Interface variants of a nanobody designed against RsfS

The target is the bacterial ribosomal silencing factor RsfS: MNSTDLAHRISDIIFTKKGFNVLAIDLRNLVSFTDYFVICSADSDTQVKAIADQVDKVLSDEGIKCWHKEGLRALSWVLLDYVDVVVHIFKKESRDFYNLEKLWGDAPSEKMKDPLEKTAVKAK

The starting nanobody, numbered sequentially rather than by an antibody scheme, is: QLQLVESGGGLVQAGGSMRLSCAASGTIIDIVMGWHRQAPGKQRELVAKILDGDTAYDDSVKGRFTISRDNTKNTVYLQMNSLKVEDTAVYYCAASNYLSAGREYWGQGTQVTVSS

Here is the predicted structure of the unmutated complex.
């Protein structure tokens, strides 16, 4: 699975736990330590943990190991590093403070969409 | 500014071993430390990285190379065993932080030459 496919796979997993404002940032031309950031928001500490646990579980079952994790105690910002992709799971209040989108504003990015929304007829 | 100085490179016969060191001018706690290499005419590639006790390796060196760190000496090591001619490259120590706005710090490199 290449880094682009992994970023999209992780985004889909995040949506299964109701993560929102999911953004993929393409770093392949800017840094040497990773290819993508995938950034999302959650409403609570419990949801941050639920997203982190689900990403870890699903990818581990697919043979994709997380080599480093941070933030699992405080749960305001959880980081999961898969080498080619680094996942950032923020409690929504913390995301604007750290503002990784601004730090990496020169990088191409893609706002990800929930697969279920892609197949649903919008009623509005 | 974090300064990085590599040492320990040189000439070694295939099948041999070598240990590289990277001394940092400041703390490496909470810093992603890594080794990259660049063979002649090729792009620089990641070899291994370490943060705390967590490590990741390129598949071509897995089982042969070991990255480690000594936080009290602000030093990172690369133990290279079972060396092959294709491991010949300039090896660079690198440092990064997830929050540092993409700033990567690089050493000047140390040559490793593996002869057959």
């Amino acid at each position: 699975m290449n880094s682009t496919d992994l970023a999209h796979r992780i985004s889909d997993i995040i949506f299964t736990k109701k993560g929102f404002n999911v953004l993929a940032i393409d770093l392949r031309n800017l840094v040497s330590f990773t290819d993508y950031f995938v950034i999302c928001s959650a409403d609570s500490d419990t949801q941050v943990k639920a997203i982190a646990d689900q990403v870890d579980k699903v990818l581990s079952d697919e043979g994709i190991k997380c080599w480093h994790k941070e933030g699992l105690r405080a749960l305001s910002w959880v980081l999961l590093d898969y080498v080619d992709v680094v996942v950032h799971i923020f409690k929504k209040e913390s995301r604007d403070f750290y503002n990784l989108e601004k730090l990496w504003g020169d990088a191409p990015s893609e706002k990800m969409k929930d697969p279920l929304e892609k197949t649903a007829v919008k009623a509005k | 500014q974090l300064q990085l100085v590599e040492s320990g490179g040189g000439l070694v016969q295939a099948g041999g071993s070598m240990r590289l060191s990277c001394a940092a001018s400041g703390t490496i706690i909470d810093i992603v430390m890594g080794w990259h290499r660049q063979a002649p005419g090729k792009q620089r590639e990641l070899v291994a990285k370490i943060l705390d006790g967590d490590t990741a390796y390129d598949d071509s060196v897995k089982g042969r190379f070991t990255i480690s760190r000594d936080n009290t000496k602000n030093t990172v090591y690369l133990q290279m065993n079972s060396l092959k001619v294709e491991d010949t490259a300039v090896y660079y120590c690198a440092a990064s932080n997830y929050l540092s706005a993409g700033r990567e710090y690089w050493g000047q490199g140390t040559q490793v030459t593996v002869s057959s």

All structures and binding effects described here are computational predictions, not measurements.

The first mutant combines A56->R in CDR2 with S100->W and A101->I in CDR3. A56 rests on target W67, A101 grazes target L103 and W104, and S100 has no stable partner. The mutant outperforms the start in silico and becomes the running best. R56 adds target V83, I101 meets target W77, and W100 lies against target V31, F33, F37, V86 and H88, although binder Y98 loses its hydrogen bond to target D81. Greater nonpolar burial may explain the gain, which cannot be assigned to one swap.

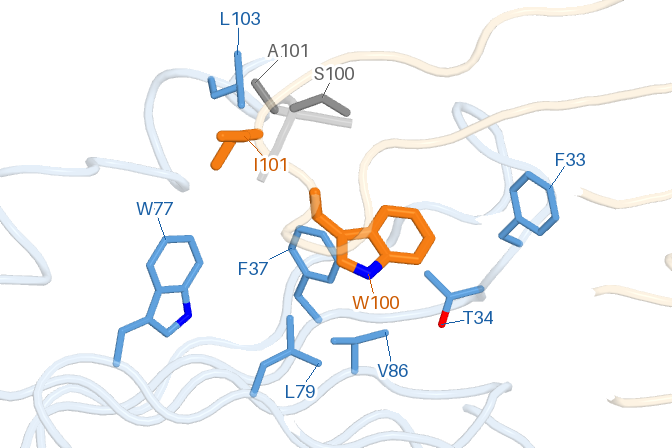
S100->W and A101->I near target F33, F37, W77 and V86, with the old binder laid onto the new pose, old side chains gray, new ones orange and target residues blue. Only one of the repeated predictions is pictured each time, with dashes for its possible hydrogen bonds; the discussion ignores those that don't recur across predictions.

Next come A94->I, A95->I and R103->M in CDR3. A94 contacts target F33, which A95 only brushes, while R103 touches target L103 and W104 and forms a salt bridge with target D106. These swaps are predicted to weaken binding greatly. The binder can no longer be placed reliably, perhaps because the branched isoleucines crowd target F33 and methionine cannot form the salt bridge.

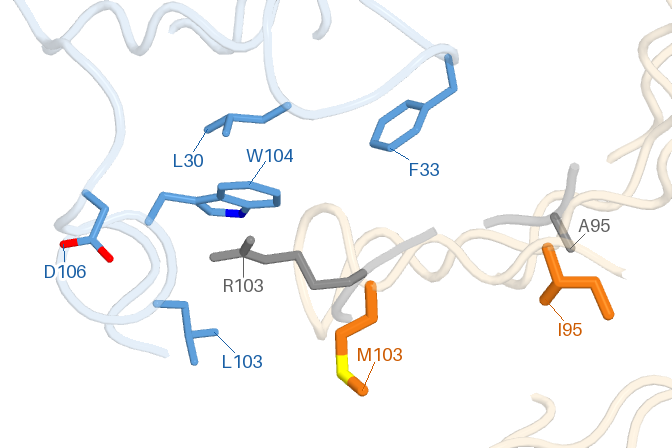
R103->M and A95->I with target F33, L103, W104 and D106.

D30->N in CDR1 is paired with S96->L in CDR3. D30 has no lasting contact, and S96 lies against target F33. The pair comes out ahead in the prediction and is carried forward. N30 still lacks a steady partner, L96 stays on target F33, and binder W100 gains packing against target W104, though binder H36 and E104 lose hydrogen bonds to target S32. Leucine probably suits the aromatic ring better than a hydroxyl does, but its effect is not isolated.

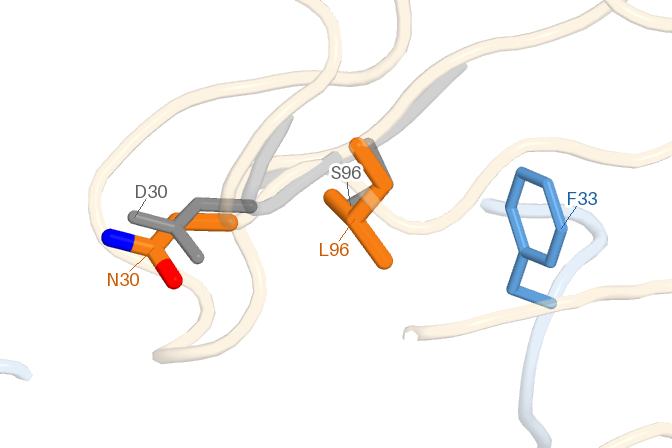
S96->L and D30->N, shown with target F33.

The following mutant adds D54->S in CDR2 and the reversions W100->S and I101->A. D54 touches target W67 and hydrogen-bonds to target H68, W100 covers the patch around target F33 and F37, and I101 touches target W77. It outperforms the running best in silico by a wide margin and replaces it. S54 gains a hydrogen bond to the target W67 backbone and packing against target H68, while S100 and A101 merely skim target L103. Binder H36 bonds to target S32 again, and binder K49 loses its salt bridge to target D81 but bonds to the target F33 backbone. Smaller side chains may let the binder seat better, outweighing the lost contacts.

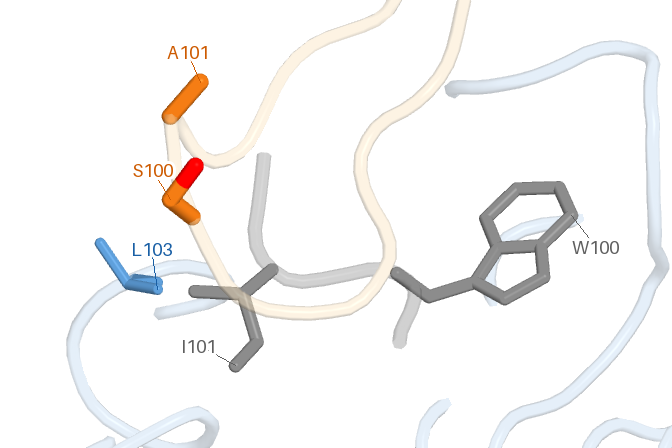
W100->S and I101->A beside target L103, with the old binder laid onto the new pose.

In CDR3, G102->L accompanies E104->M. G102 lightly touches target L103 and W104, whereas E104 lies along target V31 to F33, hydrogen-bonding to that loop's backbone and its S32 side chain. Predicted binding is much weaker. M104 keeps contact with target V31 and F33 but makes no hydrogen bonds, L102 adds little, and binder W106 leaves target S32. Loss of the polar anchor is the likeliest cause.

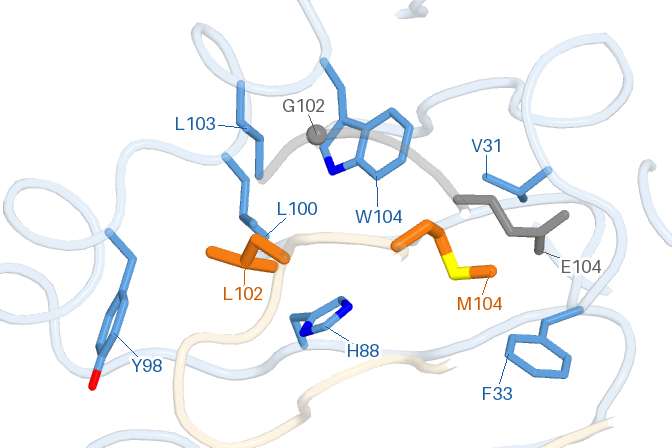
E104->M and G102->L with target V31, F33, L103 and W104.

Another mutant carries M33->F in CDR1 with D52->Y and T55->F in CDR2. M33 scarcely reaches target F33, D52 touches target H68, and T55 bonds through its backbone to target W67. In the prediction it comes out far behind. Y52 adds target E70 and the other contacts persist, so the contacts do not explain the loss.

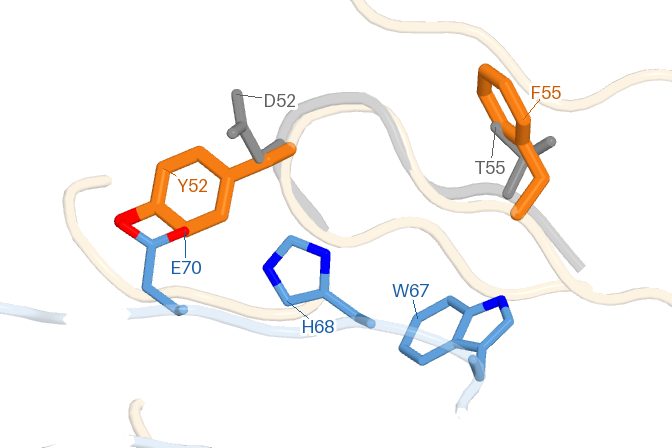
D52->Y and T55->F near target W67, H68 and E70.

R56->L, L99->F and E104->D are tested together. R56 lies on target W67 and V83, L99 in CDR3 meets target W77, F90 and Y98, and E104 holds the target S32 loop. The combination strongly underperforms in silico. L56 keeps its partners, but F99 retains only target W77, D104 loses target F33, and binder H36 loses its bond to target S32. Aspartate may be too short to span the loop, and phenylalanine may fit the leucine site poorly.

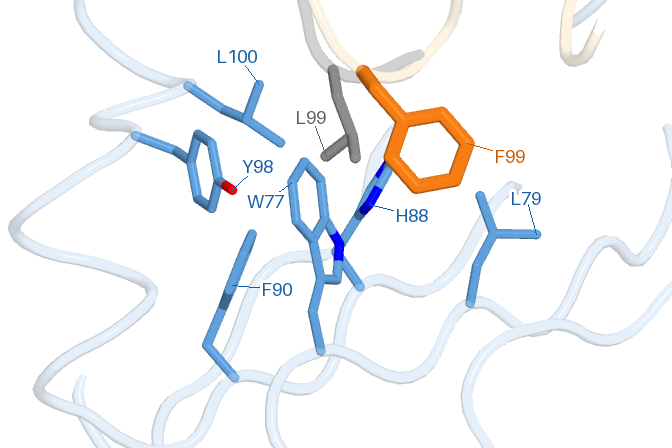
L99->F among target W77, L79, F90 and Y98.

K49->L in CDR2 is combined with L99->M and S100->Y. K49 touches target F33 and W67 and hydrogen-bonds to the former's backbone, L99 sits among the aromatics around target W77, and S100 grazes target L103. The mutant falls far behind the running best in the prediction, with no dependable binding geometry. Removing the lysine's hydrogen bond is one plausible cause, though the CDR3 swaps may contribute.

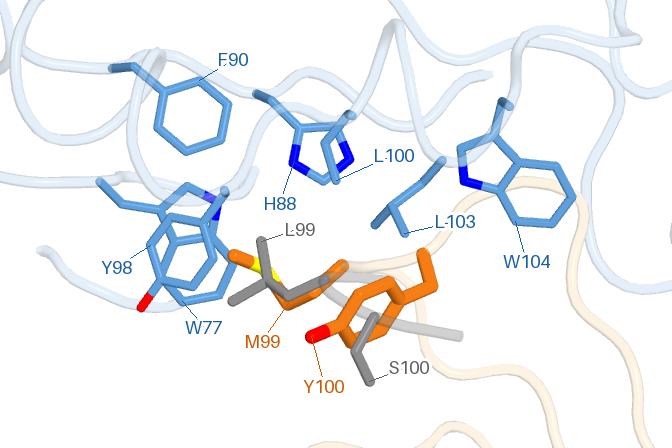
L99->M and S100->Y near target W77, F90 and L103, with the mutant laid onto the earlier design's pose.

The next set is S54->K, L96->F and E104->K. S54 bonds to target W67 and H68, L96 contacts target V31, F33 and W104, and E104 bonds to target S32 and F33. A large weakening of binding is predicted. F96 reaches target F37 as well, but both lysines lose their predecessors' hydrogen bonds to the target backbone. Those bonds probably matter more than the added aromatic contact.

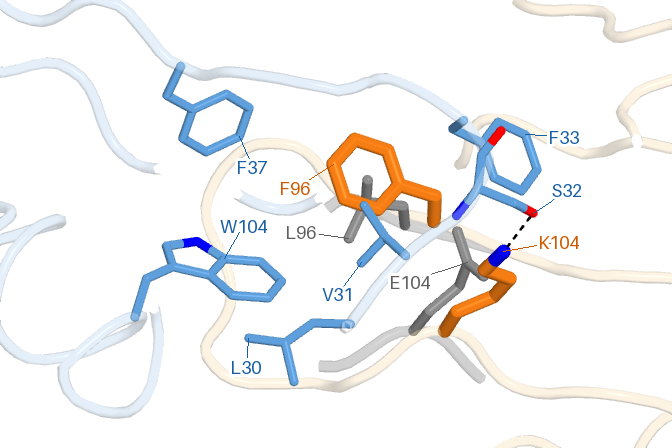
E104->K and L96->F with target V31, S32, F33, F37 and W104.

L99->T and R103->S both shorten CDR3 side chains. L99 contacts target W77, F90 and Y98, while R103 by now only brushes target W104. This mutant underperforms in silico. S103 remains peripheral, and T99 keeps only target W77, suggesting that a small polar residue underfills this aromatic site.

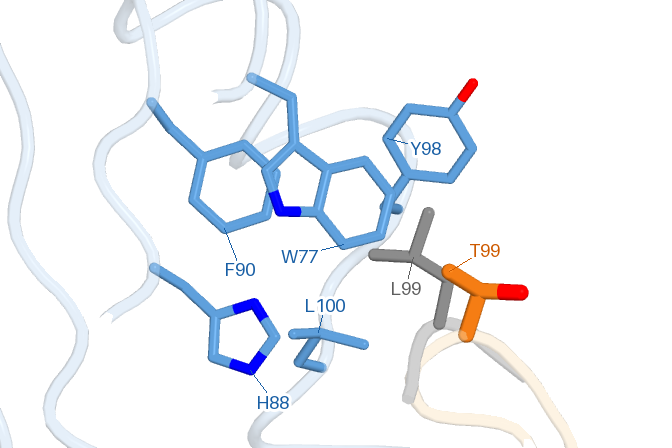
L99->T beside target W77, F90 and Y98.

G34->W in CDR1 comes with R56->M and, in CDR3, Y98->V. G34 is just within reach of target F33, and R56 touches target W67 and V83. Binder Y98 nestles against target F37, L79 and V86 and hydrogen-bonds to target D81. The swaps are predicted to weaken binding sharply, and the binder's placement becomes uncertain. Valine lacks both ring and hydroxyl, and tryptophan may not fit where glycine stood.

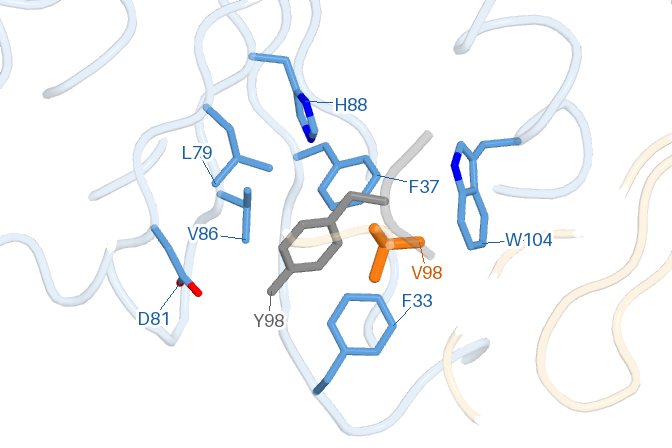
Y98->V with target F37, L79, D81 and V86.

A94->M, S100->M and E104->S all fall in CDR3. A94 abuts target F33, S100 skims target L103, and E104 grips the target S32 loop. The prediction puts this mutant far behind and yields no trustworthy complex. Serine is probably too short to replace the glutamate's bonds, while M94 may crowd target F33.

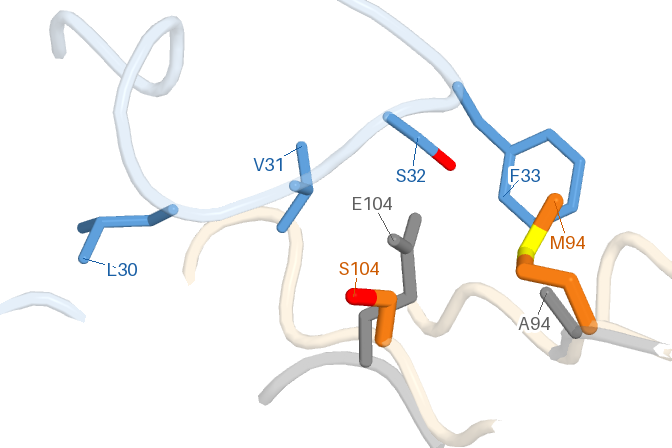
E104->S and A94->M near target V31, S32 and F33, with the mutant laid onto the earlier design's pose.

K49->W and L51->Y in CDR2 are joined by E104->L. K49 and E104 both hydrogen-bond to the target F33 backbone, and L51 leans on target W67 and H68. In silico the mutant underperforms severely, and its contacts cannot be assigned with confidence. Replacing both charged partners of the target loop with hydrophobic residues likely leaves its backbone groups unsatisfied.

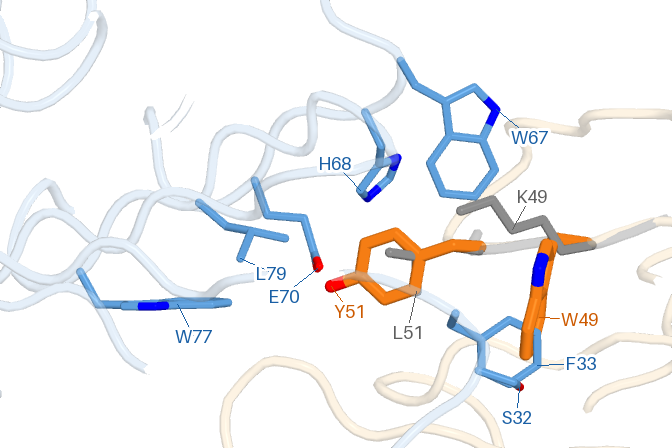
L51->Y and K49->W near target F33, W67 and H68, with the mutant laid onto the earlier design's pose.

L51->H is then paired with Y98->N. L51 contacts target W67 and H68, and binder Y98 spans target F37, L79, D81 and V86. Binding is predicted to weaken markedly, with no well-defined arrangement of the two chains. Both swaps trade nonpolar surface for polar groups, which may suit these largely hydrophobic sites poorly.

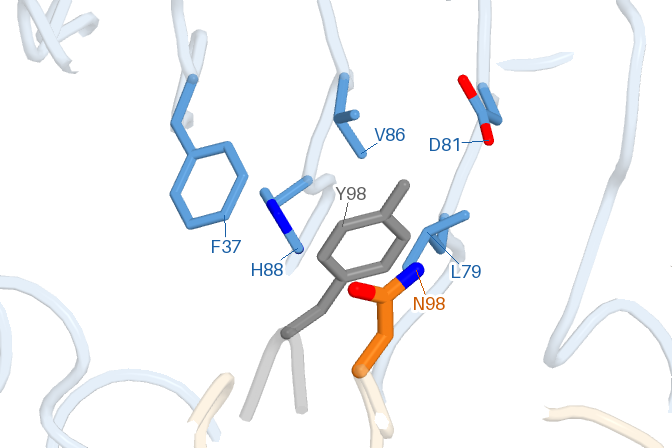
Y98->N among target F37, L79, D81, V86 and H88.

R56->L and L99->F return, now with A101->I. R56 touches target W67 and V83, L99 touches target W77, F90 and Y98, and A101 hardly meets target L103. The mutant comes out far behind in the prediction. L56 keeps only target W67, F99 keeps only target W77, I101 gains nothing, and binder D52 approaches the like-charged target E70. Since binder E104 is retained, poorer packing at positions 56 and 99 may be costly in itself.

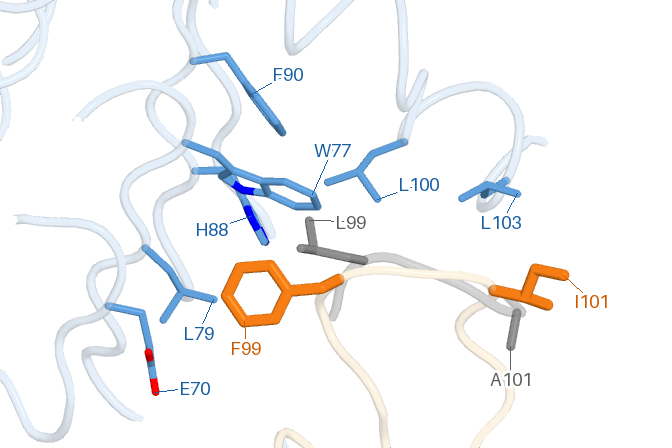
L99->F and A101->I with target E70, W77, F90 and L103.

The reversion S54->D is tried with R103->P. S54 bonds to target H68 and the target W67 backbone, while R103 grazes target W104. The pair greatly underperforms the running best in silico. D54 keeps the histidine bond but loses the backbone bond, and P103 has no stable partner. This fits a preference for serine at position 54, although proline may also distort CDR3.

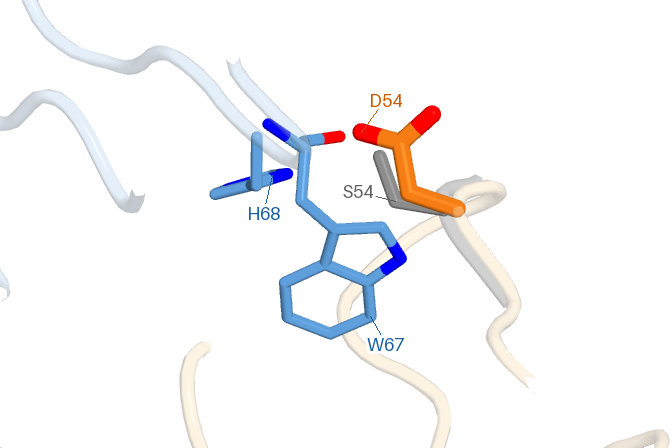
S54->D beside target W67 and H68.

G34->L, L51->E and Y98->F alter all three CDRs. G34 lies at the edge of target F33, L51 rests on target W67 and H68, and binder Y98 hydrogen-bonds to target D81 amid nonpolar contacts. Much weaker binding is predicted, and no reliable placement emerges. Crowding at position 34, a charge at 51 and the missing hydroxyl at 98 could each be responsible.

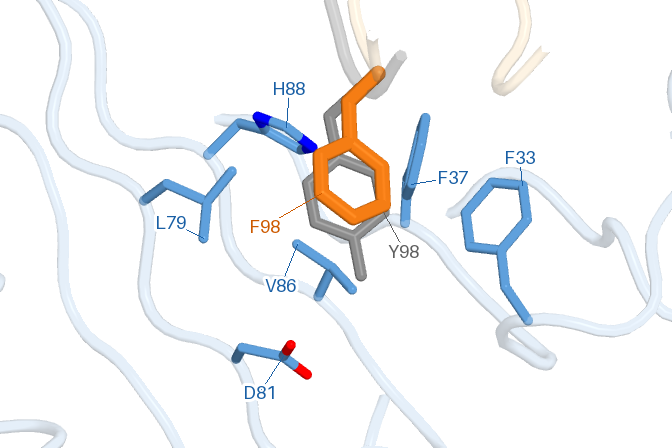
Y98->F with target F37, L79, D81 and V86.

N30->E is combined with L96->V and R103->K. N30 brushes target E70, L96 contacts target V31, F33 and W104, and R103 skims target W104. This mutant comes out behind in the prediction. E30 has no steady contact, K103 stays marginal, V96 loses target V31, and binder Y98 shifts from target L79 and D81 toward target T34 and W104. The shorter valine may let CDR3 settle less favorably.

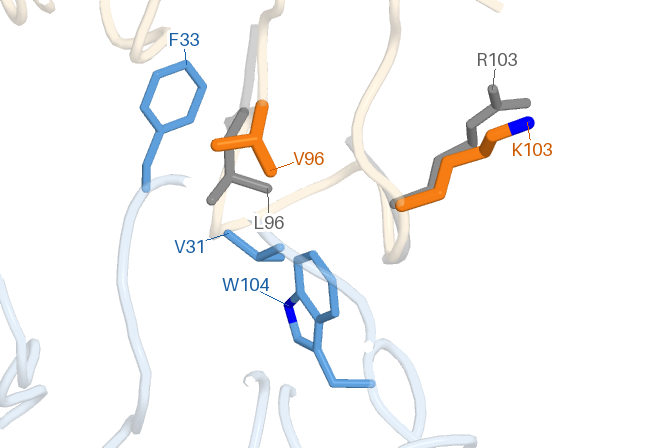
L96->V and R103->K near target V31, F33 and W104.

The best design overall is the fourth mutant, which differs from the start by D30->N, D54->S, A56->R and S96->L and far outperforms it in silico: QLQLVESGGGLVQAGGSMRLSCAASGTIINIVMGWHRQAPGKQRELVAKILDGSTRYDDSVKGRFTISRDNTKNTVYLQMNSLKVEDTAVYYCAALNYLSAGREYWGQGTQVTVSS

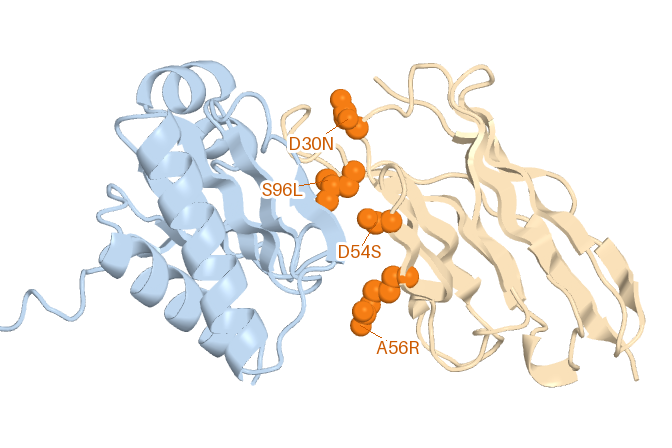
The whole final complex, with the target pale blue, the binder pale orange and side chains that differ from the start as orange spheres.

The predictions favor a binder that engages three parts of RsfS, although each single-position preference is inferred from grouped swaps. At the target V31 to F33 loop, they favor hydrogen bonds from binder H36, K49 and E104, with binder V32, L46, A94 and L96 surrounding the target F33 ring. Along target W67 and H68, they favor a small hydrogen-bonding serine at binder position 54, beside the backbone bond of T55 and packing from L51 and R56. On the target's hydrophobic sheet, they favor a tyrosine at binder position 98, whose hydroxyl can reach target D81, and a leucine at 99 that fits among target W77, F90 and Y98.

The predictions disfavor bulk at binder positions 34 and 94, polar or larger replacements for L51, and every tested substitute for binder K49, Y98, L99 or E104. Binder positions 100 and 101 can stay small, and added hydrophobic bulk is disfavored when it costs hydrogen bonds to the target's backbone.